# Antibody Fv mutations at the interface with an IscA/HesB family protein

The target is an IscA/HesB family protein from Desulfatitalea.

Target sequence: MLNVTDAAQERIARFFDDNEIKPIRVFMASRCGGSQMALALDSIHPDDATFEFAGIQYVVDKVFLELAQPIEIDFAGEGFKVTTALPSNGGCGGCGSSESCCS

Starting Fv, numbered sequentially along each chain: VH: EVQLVESGGGLVQPGGSLRLSCAASGFTFSSGFMHWVRQAPGKGLEWVASIDLSDGSTSYADSVKGRFTISADTSKNTAYLQMNSLRAEDTAVYYCARSLGTGLTVTDDFVMAYWGQGTLVTVSS VL: DIQMTQSPSSLSASVGDRVTITCRASQSIYAPLAWYQQKPGSAPSLLIYSASSLQSGVPSRFSGSRSGTDFTLTISSLQPEDFATYYCQQYNDFDRLTFGQGTKVEIK

All structures and binding outcomes described here are computed predictions, not measurements.

## Light-chain CDR-L2 and CDR-L3

In trial 1, the light-chain S50D change seems to help predicted binding. The original serine in CDR-L2 rests against target L41. Aspartate keeps that contact, extends it to target A40 and forms a hydrogen bond to the L41 backbone. A carboxylate is a good acceptor for an exposed backbone amide, which plausibly explains the gain. Elsewhere, heavy-chain G103 loses its backbone hydrogen bond to target R11, and light-chain Y30 loses contact with target D61. This variant becomes the current lead.

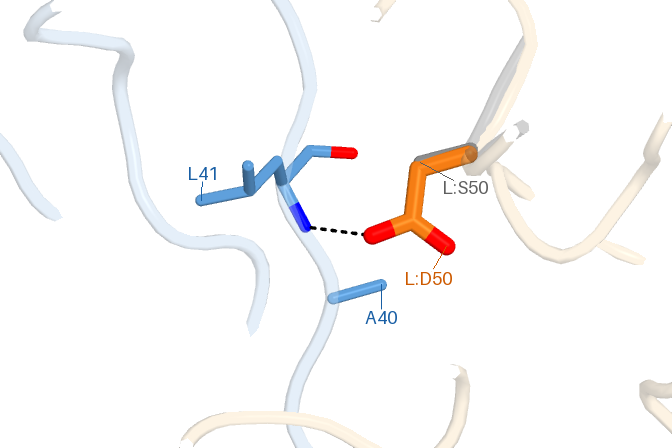
Light-chain S50D beside target A40 and L41, with the old side chain in gray, the new one in orange and target residues in blue. In every panel, a dashed line is a polar contact in that particular model; the text goes by what most predictions agree on, which may be fewer bonds.

Trial 2 models light-chain D95V, which appears to impair predicted binding. In the current lead, this CDR-L3 aspartate forms a salt bridge with target R31 and a hydrogen bond to the backbone of target C32. Valine lies against target R31 and C102, but its side chain can make neither polar interaction. Neighboring light-chain F94 also loses its backbone hydrogen bond with target S30, while light-chain R66 gains a hydrogen bond to target H45. The site probably suits a polar acceptor better than a branched hydrocarbon, and D95 is retained.

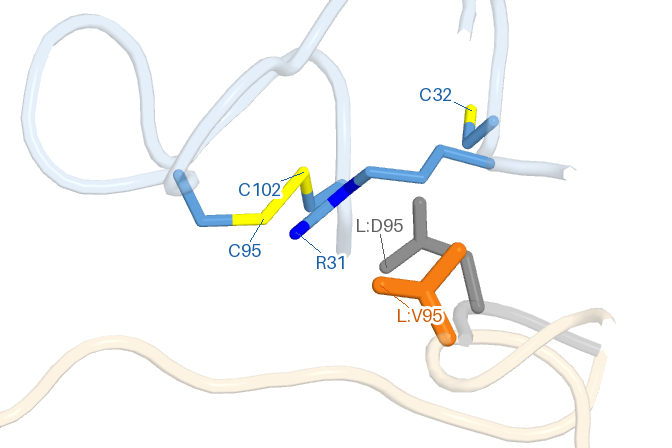
Light-chain D95V with target R31, C32, C95 and C102.

## Heavy-chain CDR-H1 and CDR-H3

Following heavy-chain F33W in trial 3, predicted affinity increases relative to the current lead. The phenylalanine in CDR-H1 has no consistent target contact, and the larger tryptophan only grazes target R31, so direct contact explains little. The benefit may be indirect: heavy-chain G103 recovers its hydrogen bond to target R11, light-chain R66 bonds to target H45, and light-chain D95 settles against target C32. F33W is carried forward.

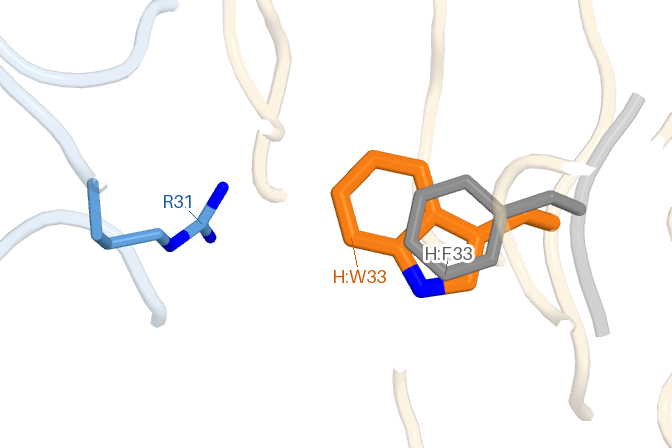
Heavy-chain F33W with target R31.

In trial 4, heavy-chain G103M seems to diminish predicted affinity. The glycine in CDR-H3 bonds through its backbone to R11 on a target helix. Methionine gives up that bond for marginal contact with target R11, E78 and F80. Hydrogen bonds from light-chain S53 to target K22 and from light-chain R66 to target H45 also disappear. Since trial 1 improves despite losing the R11 bond, that loss is unlikely to be the whole cause; the loop may depend on the small size or backbone freedom of glycine. The mutation is dropped.

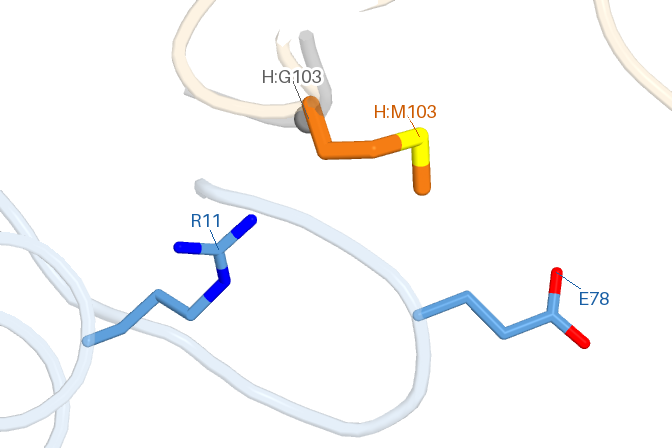
Heavy-chain G103M with target R11 and E78.

Under heavy-chain G103I + light-chain D93S in trial 5, modeled binding is impaired. The isoleucine loses glycine's bond to target R11 and leans on target F15, while heavy-chain T102 loses its own F15 contact and heavy-chain L104 reaches target I24. In CDR-L3, serine only brushes target S30, against which the aspartate sits, and light-chain D95 loses its salt bridge with target R31. The result fits a cost for bulk at heavy-chain position 103, although the effects of the two mutations cannot be separated. Neither is kept.

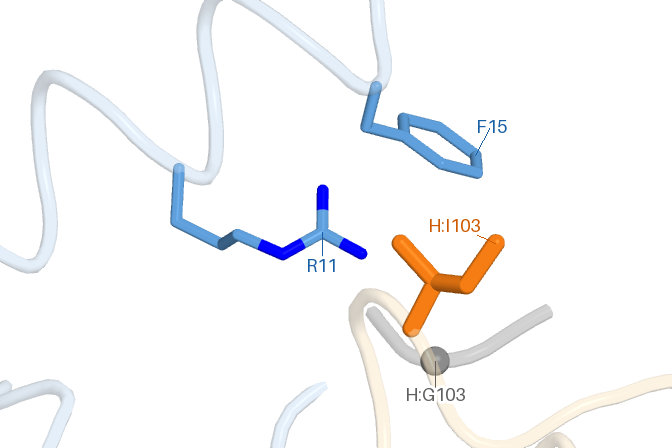
Heavy-chain G103I with target R11 and F15.

## Around the target strand from F27 to R31

The light-chain N92L change in trial 6 seems to do little to predicted binding. Asparagine at this CDR-L3 position pairs with target S30 through a backbone-to-backbone hydrogen bond. Leucine preserves the bond and adds nonpolar contact with target F27 and A29, while light-chain D95 no longer rests against target C32. The position evidently has room for a hydrophobic side chain, but the added contact brings no clear net benefit. The current lead is unchanged.

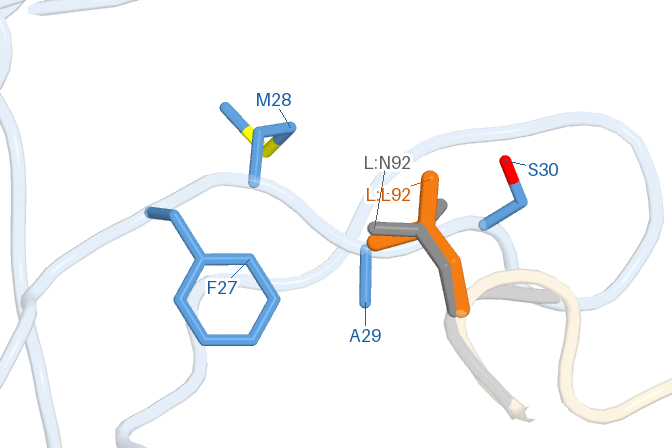
Light-chain N92L with target F27, M28, A29 and S30.

Trial 7 models heavy-chain G103L + light-chain D95P, and the pair appears to weaken predicted binding. The leucine trades glycine's bond to target R11 for glancing contact with target R11 and F80. The proline touches target C102 but gives up the aspartate's salt bridge with target R31 and its hydrogen bond to target C32. Light-chain F94 gains a backbone bond with target C32 and loses contact with target A29. Both positions fare poorly when given a hydrophobic residue individually, so either mutation could be responsible. Both are discarded.

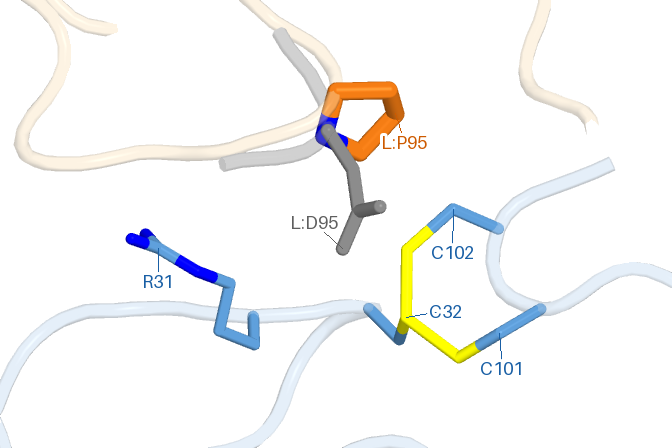
Light-chain D95P with target R31, C32, C101 and C102.

With heavy-chain F110Y in trial 8, computed affinity rises above that of the current lead. The phenylalanine in CDR-H3 makes no sustained contact, and tyrosine only just reaches target R31. Heavy-chain V106 gains contact with target A38, while heavy-chain G103 loses its bond to target R11. A hydroxyl may suit the polar surroundings of an arginine, but these contacts do not clearly account for the gain. F110Y joins the current lead.

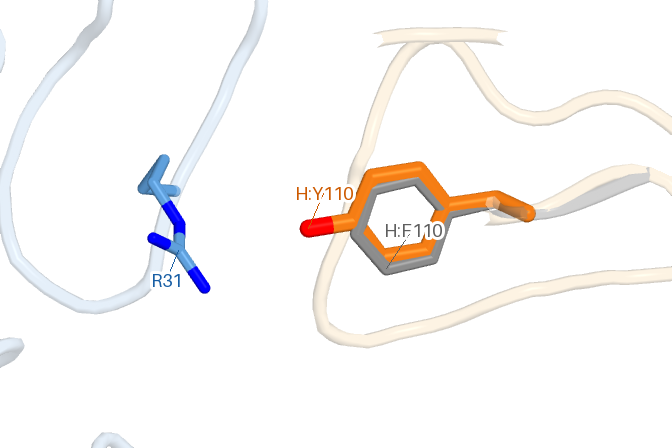
Heavy-chain F110Y with target R31.

In trial 9, light-chain N92W + F94G seems to enhance predicted affinity. Where asparagine offers only a backbone bond to target S30, tryptophan keeps that bond, lies along target F27, M28, A29 and S30, and hydrogen bonds to the M28 backbone. Glycine gives up the phenylalanine's contacts with target A29, R31 and Q36 but preserves its backbone pairing with S30.

The binding pose shifts as well. Light-chain D93 gains a hydrogen bond to target S30, and light-chain D95 gains one to the backbone of target G33 while losing its salt bridge with target R31. Heavy-chain T107 releases target F27 and L39. Removing one aromatic ring may let the loop seat another along the strand, but neither mutation is tested alone, so the gain belongs to the pair. Both are carried forward.

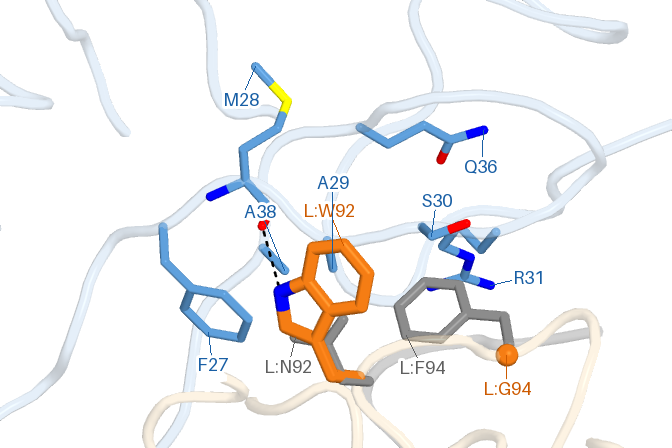
Light-chain N92W + F94G with target F27, M28, A29, S30, R31, Q36 and A38.

## The interface rim and the target's C-terminal tail

Under heavy-chain D108E in trial 10, predicted binding is essentially preserved. Neither aspartate nor the longer glutamate holds a contact with the target from this CDR-H3 position, although heavy-chain V106 gains a backbone hydrogen bond to target R31. A neutral result is reasonable for an exchange that conserves charge at an unengaged site. The current lead keeps D108.

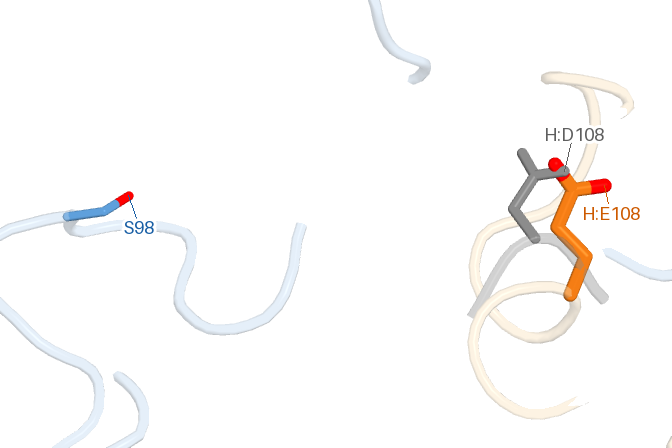
Heavy-chain D108E with target S98.

In trial 11, the light-chain Y49D change seems to hurt modeled binding. This framework tyrosine makes only faint contact with target N19 and L41, and aspartate makes no lasting contact at all. So small a loss hardly explains the outcome. The ring may support the neighboring loops, or a further negative charge beside light-chain D50 may be unfavorable. Y49 stays.

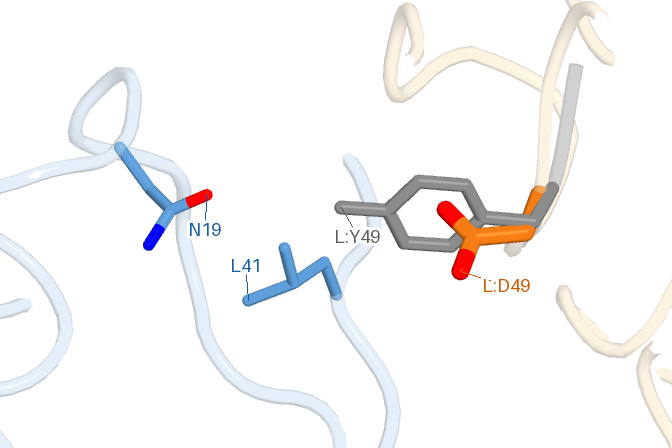
Light-chain Y49D with target N19 and L41.

Trial 12 models heavy-chain S54T + light-chain S52K, which appears to impair predicted binding. In CDR-H2, threonine turns a slight touch on target S100 into firmer contact. In CDR-L2, lysine keeps the backbone hydrogen bond to target K22 but loses the one made by the serine hydroxyl. Placing a positive side chain near a target lysine is a plausible cause, though the paired trial does not isolate it. Neither mutation is adopted.

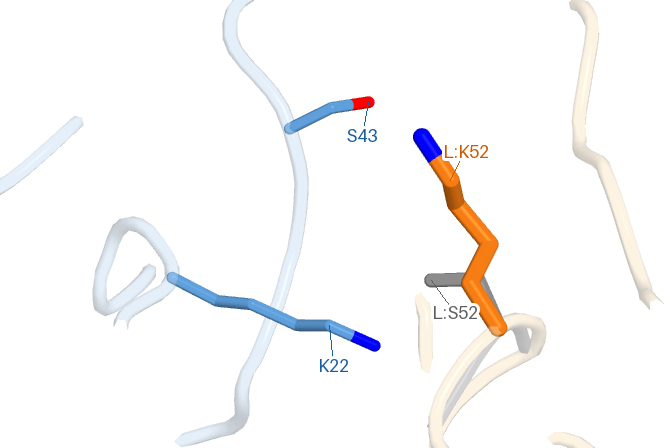
Light-chain S52K with target K22 and S43.

Following heavy-chain D55E in trial 13, predicted affinity stays near that of the current lead. The CDR-H2 aspartate hydrogen bonds to target S100 and touches target S103. Glutamate instead lies against target S100, C102 and S103 and bonds to the backbone of C102 and S103; heavy-chain L104 also gains contact with target I12. The target's terminal loop may be too flexible for extra contacts there to add much. D55 is retained.

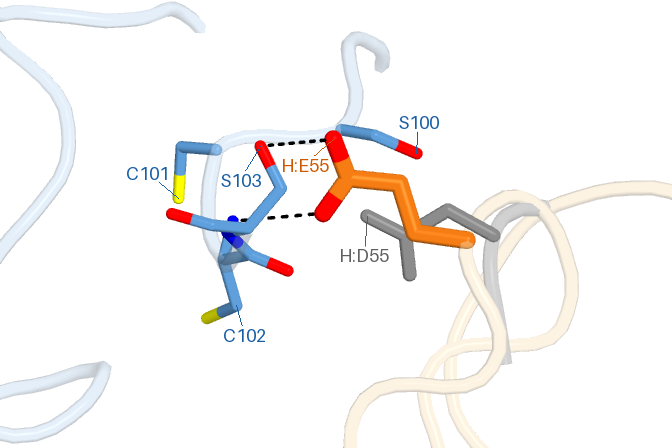
Heavy-chain D55E with target S100, C101, C102 and S103.

## Heavy-chain CDR-H2 and CDR-H3

In trial 14, heavy-chain D52F + L104S seems to leave predicted affinity about intact. Phenylalanine replaces an unengaged CDR-H2 aspartate and meets target E99, S100 and C101. In CDR-H3, serine abandons the leucine's hydrophobic contacts with target F15, L41 and F80 and makes a backbone hydrogen bond to target R11.

The pose shifts, with heavy-chain V106 moving onto target F15 and F80 and heavy-chain D55 bonding to the backbone of target C101. Heavy-chain T105 loses contact with target L39, and target R31 loses both its contact with light-chain D95 and the hydrogen bond that heavy-chain Y110 makes in the current lead. Gains and losses may cancel, with the valine partly standing in for the leucine. The pair is not carried forward.

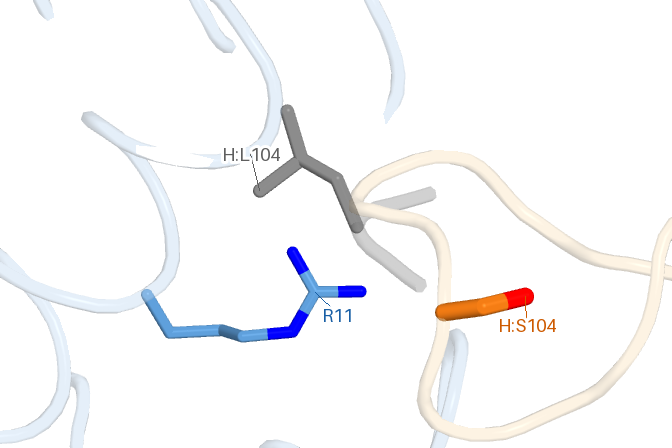
Heavy-chain L104S with target R11, the old binder superimposed on the new pose.

Under heavy-chain Y110F in trial 15, modeled binding is about preserved. Tyrosine in the current lead both rests against target R31 and hydrogen bonds to it, whereas phenylalanine keeps only the packing. The hydroxyl therefore seems dispensable here, despite the gain in trial 8. Its value may depend on the surrounding loops and pose, which change in trial 9. The current lead keeps Y110.

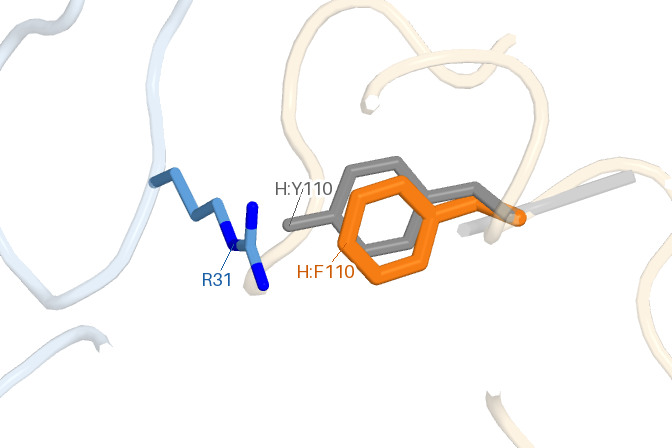
Heavy-chain Y110F with target R31.

## The interface as a whole

The best design overall is the one from trial 9, carrying heavy-chain F33W + F110Y and light-chain S50D + N92W + F94G. It is predicted to bind far better than the starting Fv, and its interface is modeled with confidence.

Final sequence: VH: EVQLVESGGGLVQPGGSLRLSCAASGFTFSSGWMHWVRQAPGKGLEWVASIDLSDGSTSYADSVKGRFTISADTSKNTAYLQMNSLRAEDTAVYYCARSLGTGLTVTDDYVMAYWGQGTLVTVSS VL: DIQMTQSPSSLSASVGDRVTITCRASQSIYAPLAWYQQKPGSAPSLLIYDASSLQSGVPSRFSGSRSGTDFTLTISSLQPEDFATYYCQQYWDGDRLTFGQGTKVEIK

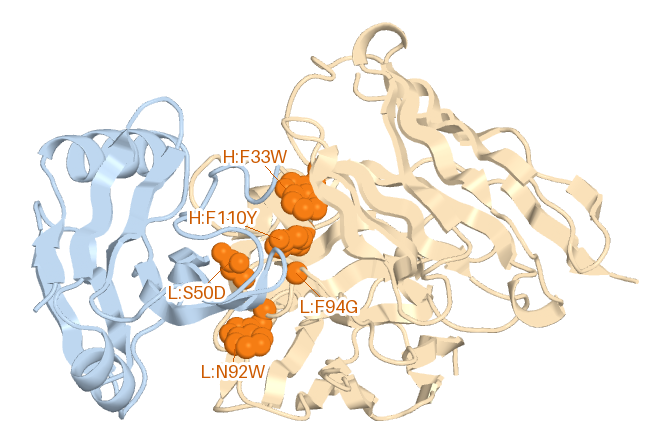
The whole final complex, with the target in pale blue, the binder in pale orange and side chains that differ from the start as orange spheres.

The predictions favor a CDR-L3 that follows the target from F27 to G33 and bonds to its backbone. Light-chain W92 and G94 do this as a pair, large aromatic with glycine, alongside polar acceptors at light-chain D93 and D95. Near target A40 and L41, they favor a carboxylate at light-chain position 50. Light-chain Y30 and P32 cover target F27, light-chain R66 pairs with target D42, and the small hydroxyl side chain of light-chain S52 meets target K22, although none of these is tested alone.

On the heavy chain, the predictions favor tryptophan at position 33, glycine at 103 and an aromatic ring at 110 against target R31, which also forms a salt bridge with heavy-chain D109. The hydrophobic patch at target F15 and F80 appears to suit a nonpolar partner, supplied in the final design by heavy-chain L104.

The predictions argue against bulky hydrophobic residues at heavy-chain position 103, nonpolar residues at light-chain position 95, aspartate in place of light-chain Y49 and, less certainly, a positive charge beside target K22. They show no clear reward for added contact with the target's C-terminal tail.